# Tuning an antibody Fv against nuclear transport factor 2

The target is nuclear transport factor 2 from Periophthalmus magnuspinnatus.

Target sequence: MFSQKQHQEEAQQVGSQFVRYYYNLFDTDRQQLQNLYTPESLLYWHGEVCRGSTQISSGITNLPFNKIVHVITTDDHQLTPQNYILSMVIGQLQMDSNRPVNFHETFLLKKESQSWMLINQAFRFTS

Starting Fv, numbered sequentially along each chain: VH: QVQLLESGAVLARPGTSVKISCKASGFTYKYPITHWVKQRPGQGLEWIGGNIPGFGATMYDPKFQGRVTITADTSTSTVFMELSSLRSEDTAVYYCARTGPSGEIYWGQGTLVTVSS VL: DIQMTQSPSSLSASVGDRVTITCKASQDVYKYLSWYQQKPEKAPKSLIYYAKNLADGVPSRFSGSGSGTDYTLTISSLQPEDFATYYCLQDFRFLLTFGGGTKVEIK

This is the structural model for those sequences.
Amino acid sequence: MFSQKQHQEEAQQVGSQFVRYYYNLFDTDRQQLQNLYTPESLLYWHGEVCRGSTQISSGITNLPFNKIVHVITTDDHQLTPQNYILSMVIGQLQMDSNRPVNFHETFLLKKESQSWMLINQAFRFTS
Amino acid sequence: QVQLLESGAVLARPGTSVKISCKASGFTYKYPITHWVKQRPGQGLEWIGGNIPGFGATMYDPKFQGRVTITADTSTSTVFMELSSLRSEDTAVYYCARTGPSGEIYWGQGTLVTVSS
Amino acid sequence: DIQMTQSPSSLSASVGDRVTITCKASQDVYKYLSWYQQKPEKAPKSLIYYAKNLADGVPSRFSGSGSGTDYTLTISSLQPEDFATYYCLQDFRFLLTFGGGTKVEIK
């Protein structure tokens, strides 16, 4: 019998591992991010929407930089009533040799079969 | 209290495959990241690959890509590493390592694989 | 790949000495730098994680410092049980990379 505390701790662990994996992949091989999305996934990038894994991956792949590093400052993860994982990230990113900039990103993960899929996502620079 | 137990030592011929296991006990979380690390006699530590079971994701060092397969059975808290097309330089101790809740890594006792003709 | 260069490769010291081991990364690892102790024919043991945090059960004579590409492990007063090889490890990337190790021999 799983307690609510155990489910919350599991969600925190999965969420934390997901955001580390996501940014690692983004920074080193962002074409592989497509595998994290579904046809129904939504990405909001400063209010502009991309729908589905193909459009989202194309948008990410076409971003105008050669080198990027994401560094997580704070991340929070919780299990929703629908058993999704809601994740919030605050961090800094550096594109090429530019000054690092602050960002905020939110992820919603849904478990499908034996893996978690990224179904909703919103990104903004915060300054 | 967290323990990682690896399968026993293996003596193998060149060109064959070996599959070693890493079973965890004392873990309270379902999706631990697992790494496999190689250490040749008298040498340093070398990462082979890792498994992220919550997403079905596995990453490999390009040096081992195509010869190594990492799989997991979450119901038994066991991760496997299979290395194929064995050669003499694969003679080493193979460690599994899993992340703990505070970010430190717990290590298995190591599995000696000896490849001899 | 992030390359980790560890120095010295070996050293000899007396019980009570202050020992300093350095690790340089080929790029910023943002303090995702850990230190491990390994004795002959034993698995590595965690000492320090996130550059400066002492792992559970590790004596306070061990300390870590550094940022960016340059990191240091210090043993403030060497004890007989500290004879071992020490490795740094970056885990900023999942493709983990290790320093070449520093063998500490007690005179």

All structures and binding outcomes here are computed predictions, not measurements.

1. The first mutant pairs VH F55L with VL F92L, and predicted affinity falls sharply. In the starting design, VH Phe55 in CDR-H2 rests against target Phe18 and Trp116, while VL Phe92 in CDR-L3 covers target Val69 and Val71. Leucine is hydrophobic too, but smaller and without a flat ring. No reliable complex emerges, and either substitution could be responsible.

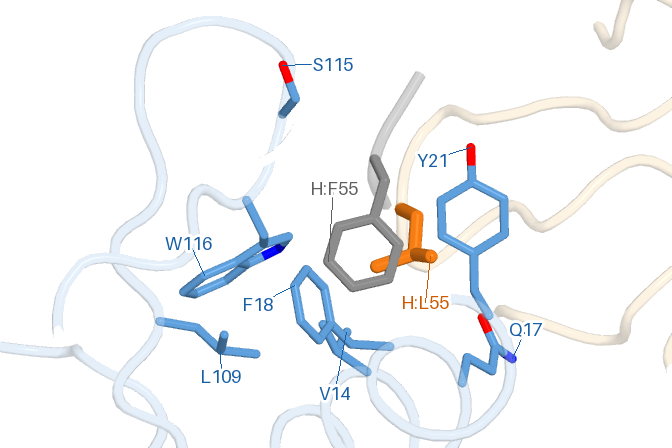
VH F55L near target Phe18 and Trp116, with the old side chain gray, the new one orange and target residues blue. Here and below, any dashes link polar atoms that lie close in one sampled model; the text counts only contacts that most of the models share.

2. With VH Y31G, the modelled interaction gets much weaker. This CDR-H1 tyrosine lies against target Glu10 and Val14 and hydrogen-bonds to Lys111, while its backbone bonds to Gln17. Glycine removes the side chain and loosens the loop, which probably explains why no convincing pose remains.

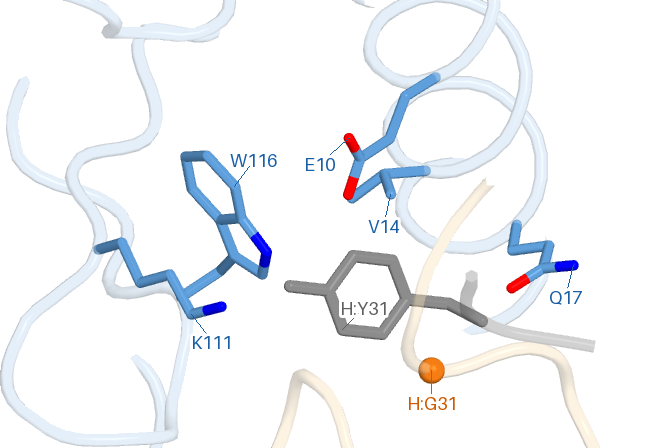
VH Y31G with target Glu10, Val14, Gln17 and Lys111.

3. VH I52L sends computed binding up by a wide margin and becomes the current lead. Both isomers sit against target Tyr21, but nearby VH Phe55 now reaches that tyrosine as well. Leucine branches farther from the backbone, which may let CDR-H2 settle more snugly against the target helix.

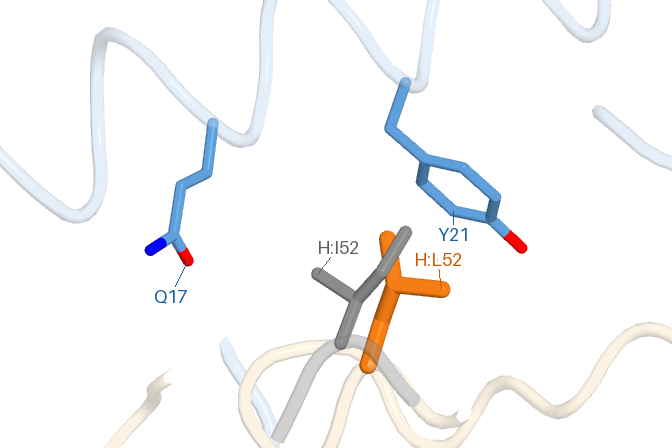
VH I52L beside target Gln17 and Tyr21.

4. The VH F55H mutant is expected to be a far weaker binder. In the current lead, Phe55 nestles among target Val14, Gln17, Phe18, Tyr21 and Trp116. Histidine offers a smaller, polar ring, likely a poor match for this mostly hydrophobic patch, and the Fv can no longer be placed with confidence.

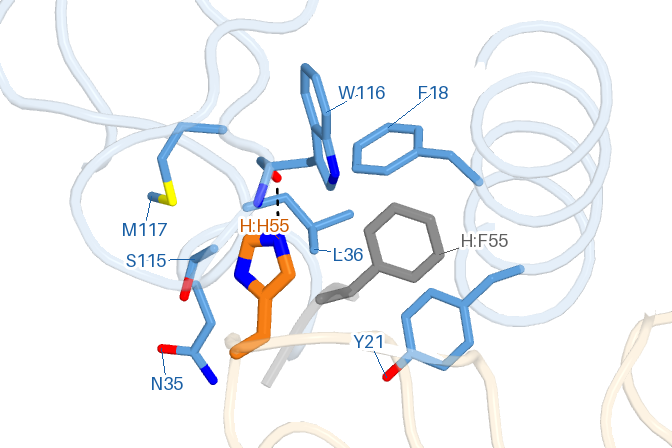
VH F55H with target Phe18, Tyr21 and Trp116.

5. Combine VH G54A with VH G103D and predicted affinity rises, so both carry forward. Ala54 keeps glycine's backbone hydrogen bond to target Trp116 and adds a methyl group against Val14. VH Tyr31 also gains a bond to Trp116, though VH Pro101 leaves target Gln13. Position 103 in CDR-H3 makes no lasting contact before or after. Alanine is the likelier contributor, but neither substitution is tested alone.

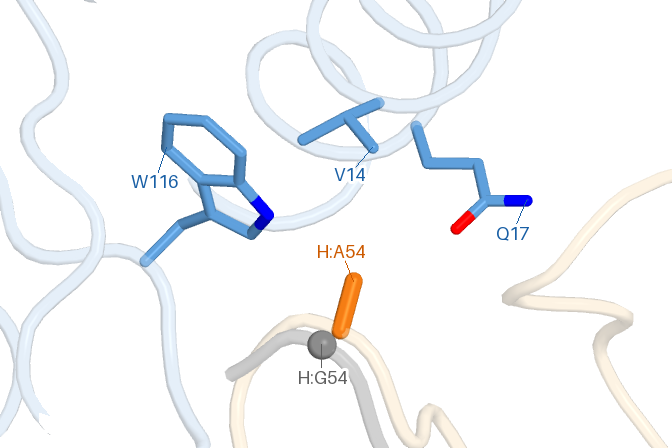
VH G54A near target Val14, Gln17 and Trp116.

6. Next come VL D91W and VL R93N, both in CDR-L3, and computed binding goes down steeply. Asp91 had a backbone hydrogen bond to target Arg20, which the bulky tryptophan only grazes. Asn93 touches target Asn24 but cannot replace arginine's salt bridge to Asp27. New contacts appear elsewhere, yet VL Phe92 lets go of target Asn24 and Val69, suggesting a displaced loop.

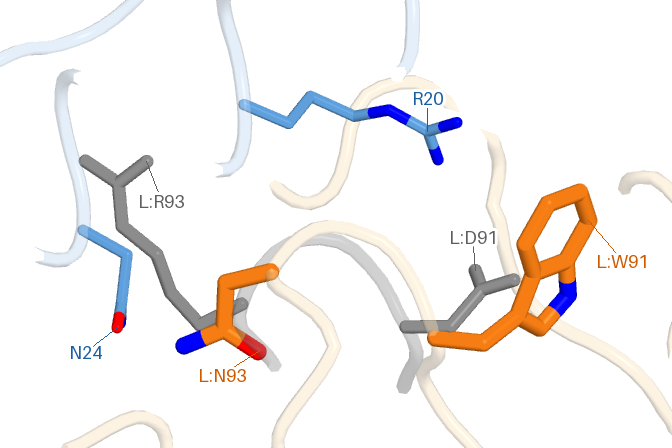
VL D91W and R93N with target Arg20 and Asn24, the old binder overlaid on the new pose.

7. On its own, VL R93Y makes the modelled interaction much weaker. Uncharged tyrosine gives up the salt bridge to target Asp27 and merely brushes Asn24. The backbone hydrogen bonds from VL Asp91 and Phe92 to target Arg20 and Asn24 vanish too. Arginine's long, positive side chain seems to hold the whole loop in position.

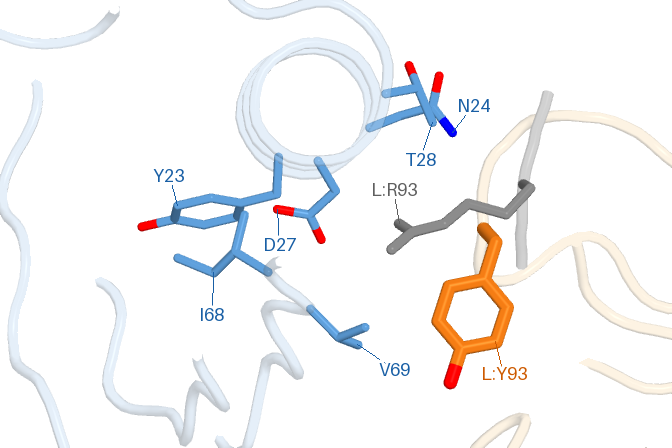
VL R93Y near target Asn24, Asp27 and Thr28.

8. For VL Y30W with VL R93T, predicted affinity falls a long way. Trp30 in CDR-L1 covers target Val69 and Val71 just as tyrosine did. Short, neutral Thr93 loses target Asp27, and CDR-L3 sheds two backbone bonds to Asn24, although VH Lys30 gains a salt bridge to target Glu10. The previous mutant points suspicion at the missing arginine, without clearing tryptophan.

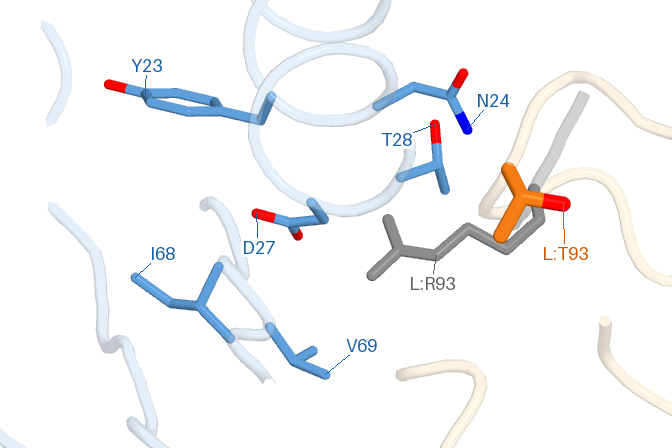
VL R93T near target Asn24, Asp27 and Thr28.

9. VH F55I is expected to be a weaker binder than the current lead. Isoleucine keeps phenylalanine's contacts with target Val14, Gln17, Phe18 and Tyr21 but misses Trp116, and VH Tyr31 loses its bond to that tryptophan. The drop is milder than with histidine, suggesting that a nonpolar side chain does part of the job and the full phenyl ring finishes it.

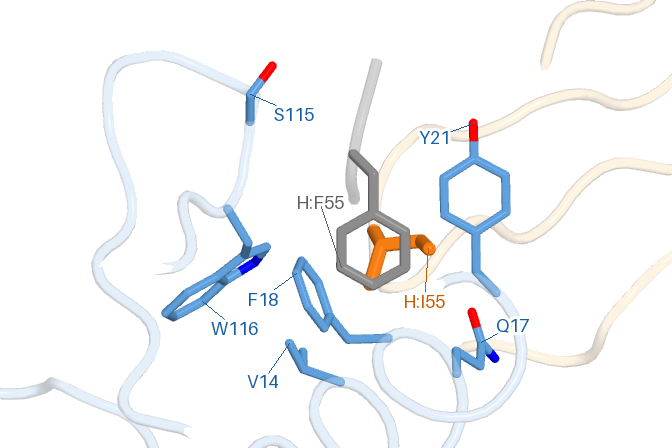
VH F55I among target Val14, Gln17, Phe18, Tyr21 and Trp116.

10. Computed binding goes down heavily with VH Y31D and VL F92R, and no dependable pose is found. Aspartate removes the ring that lay against target Glu10, Val14 and Trp116, and brings negative charge toward Glu10. Arginine replaces a ring that touched target Val69. The effects cannot be separated, though losing Tyr31 was enough by itself in mutant 2.

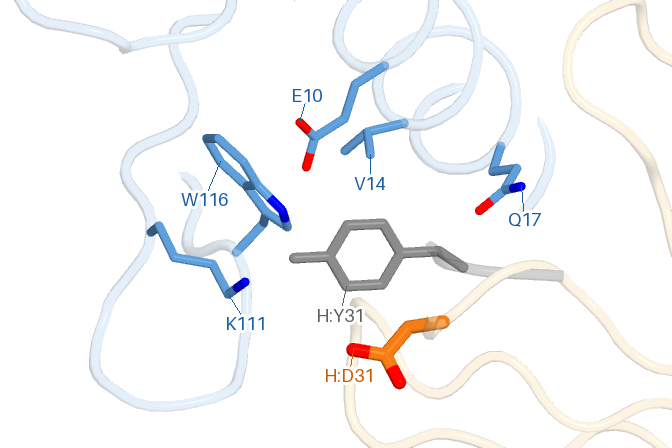
VH Y31D with target Glu10, Val14, Lys111 and Trp116.

11. Under VH Y31L plus VL Y32F, the modelled interaction gets far weaker. Leu31 has no hydroxyl to offer target Lys111 or Trp116 and hardly reaches Gln17, while VH Tyr29 takes over contact with target Glu10 and Val14. VL Phe32 only skims target Arg20, where tyrosine had rested. Both hydroxyls go at once, but the result fits position 31 needing more than hydrophobic bulk.

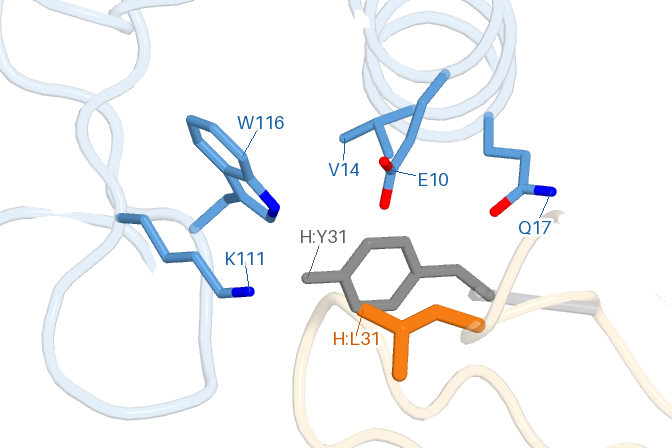
VH Y31L with target Glu10, Val14, Gln17, Lys111 and Trp116.

12. VH L52I together with VL Y30V makes predicted affinity fall markedly. Ile52 still touches target Tyr21, but it undoes the substitution from mutant 3. Val30 is apparently too short to cover target Val69 and Val71 as tyrosine did, and it scarcely meets Ile72. CDR-L3 also loses its backbone bonds to target Asn24. Both substitutions may contribute.

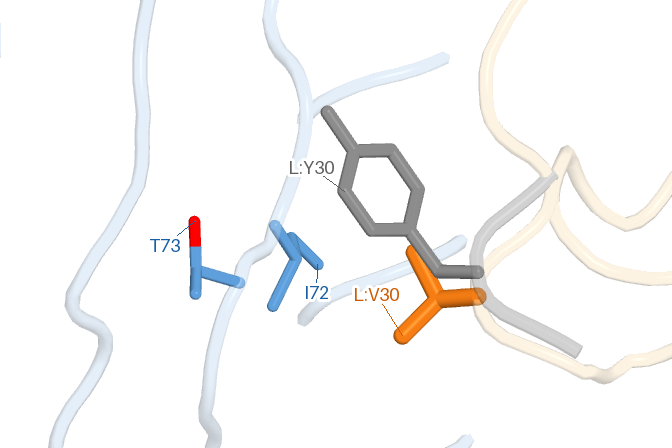
VL Y30V near target Ile72 and Thr73, the old binder overlaid on the new pose.

13. With VH T99E and VL F92R, computed binding goes up, and the pair joins the current lead. Thr99 in CDR-H3 had no stable contact, whereas the longer, negative Glu99 forms a salt bridge with target Arg20. Arg92 trades phenylalanine's contacts with target Asn24 and Val69 for a place against Ile72, hydrogen-bonding to its backbone. VH Met59 gains target Tyr21 and Asn24, while VL Tyr32 leaves Arg20. Neither substitution earns sole credit, but Arg92 is evidently tolerated here, which points further to Asp31 in mutant 10.

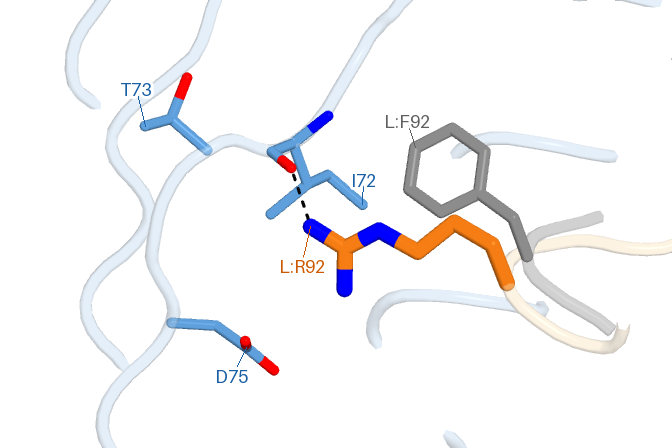
VL F92R near target Ile72, Thr73 and Asp75, the old binder overlaid on the new pose.

14. A mutant carrying VH F55Y and VH E99D is expected to be a much weaker binder. Tyrosine adds a hydroxyl to the ring seated by target Phe18 and Trp116, and aspartate shortens the acid that reached Arg20. Either a buried polar group or an overstretched salt bridge could be at fault, but without a trustworthy pose, contacts cannot settle it.

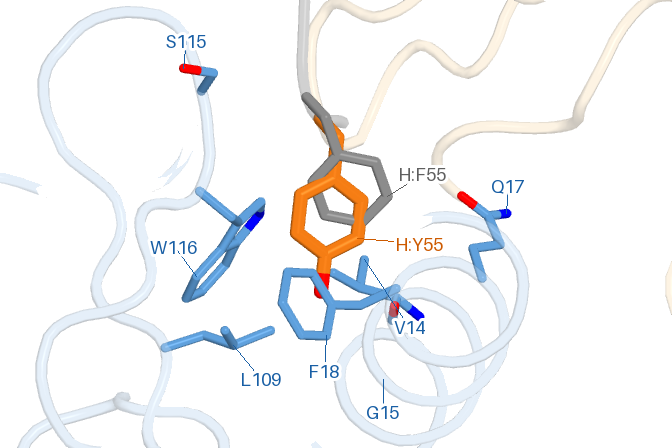
VH F55Y near target Val14, Phe18 and Trp116, the mutant overlaid on the earlier design's pose.

15. Two CDR-H2 substitutions, VH P53N and VH M59E, make the modelled interaction far weaker and leave no credible pose. Pro53 only brushed target Gln114, but its rigidity may shape the loop. Met59 lay against target Tyr21 and Asn24, where a charged glutamate could be costly to shield from water. Their shares of the loss are unknown.

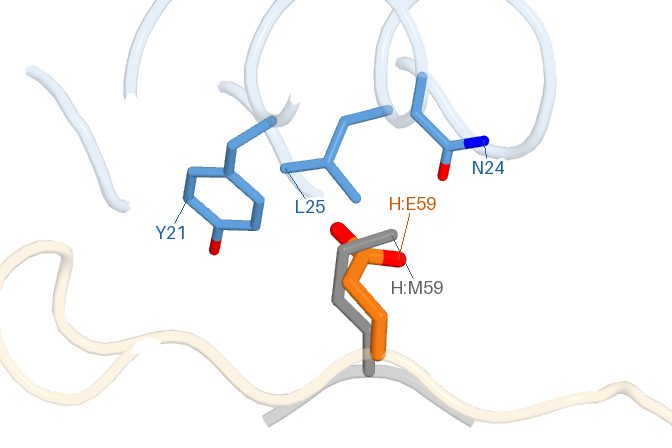
VH M59E near target Tyr21, Asn24 and Leu25, the mutant overlaid on the earlier design's pose.

The best design overall is mutant 13, which carries VH I52L, G54A, T99E and G103D along with VL F92R. Its interface is confidently modelled, and its predicted affinity is far above the starting design's.

Final Fv: VH: QVQLLESGAVLARPGTSVKISCKASGFTYKYPITHWVKQRPGQGLEWIGGNLPAFGATMYDPKFQGRVTITADTSTSTVFMELSSLRSEDTAVYYCAREGPSDEIYWGQGTLVTVSS VL: DIQMTQSPSSLSASVGDRVTITCKASQDVYKYLSWYQQKPEKAPKSLIYYAKNLADGVPSRFSGSGSGTDYTLTISSLQPEDFATYYCLQDRRFLLTFGGGTKVEIK

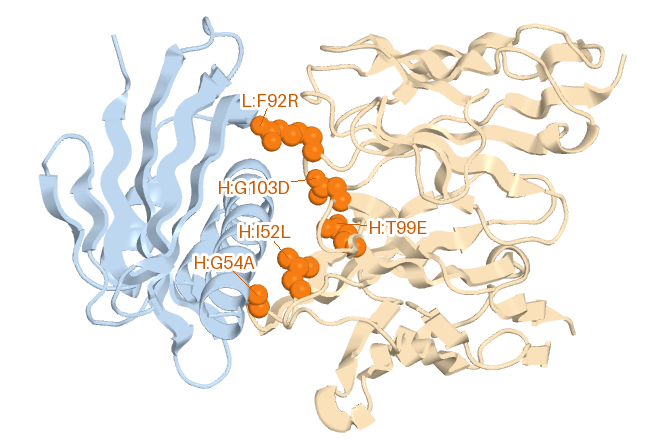
The final complex, with the target pale blue, the Fv pale orange and side chains that differ from the start as orange spheres.

Against this target, the predictions favor a close-fitting, nonpolar CDR-H2 over target Val14, Phe18, Tyr21 and Trp116. That means phenylalanine at VH 55 and leucine at VH 52, with support from Ala54 and Met59. Alongside them, VH 31 does best as tyrosine, supplying both a ring to pack and hydrogen bonds to target Lys111 and Trp116.

The rest of the site appears to reward long, complementary charges: arginine at VL 93 for target Asp27 and glutamate at VH 99 for target Arg20. The latter arrived with VL Arg92, which joins VL Tyr30 along the target strand around Ile72.

The predictions argue against smaller or more polar residues at VH 55, against replacing VH Tyr31 and against neutralizing VL Arg93. Shrinking VL Tyr30, shortening VH Glu99, putting bulk at VL 91 and altering VH Pro53 or Met59 also look risky, though each was tried only alongside another substitution.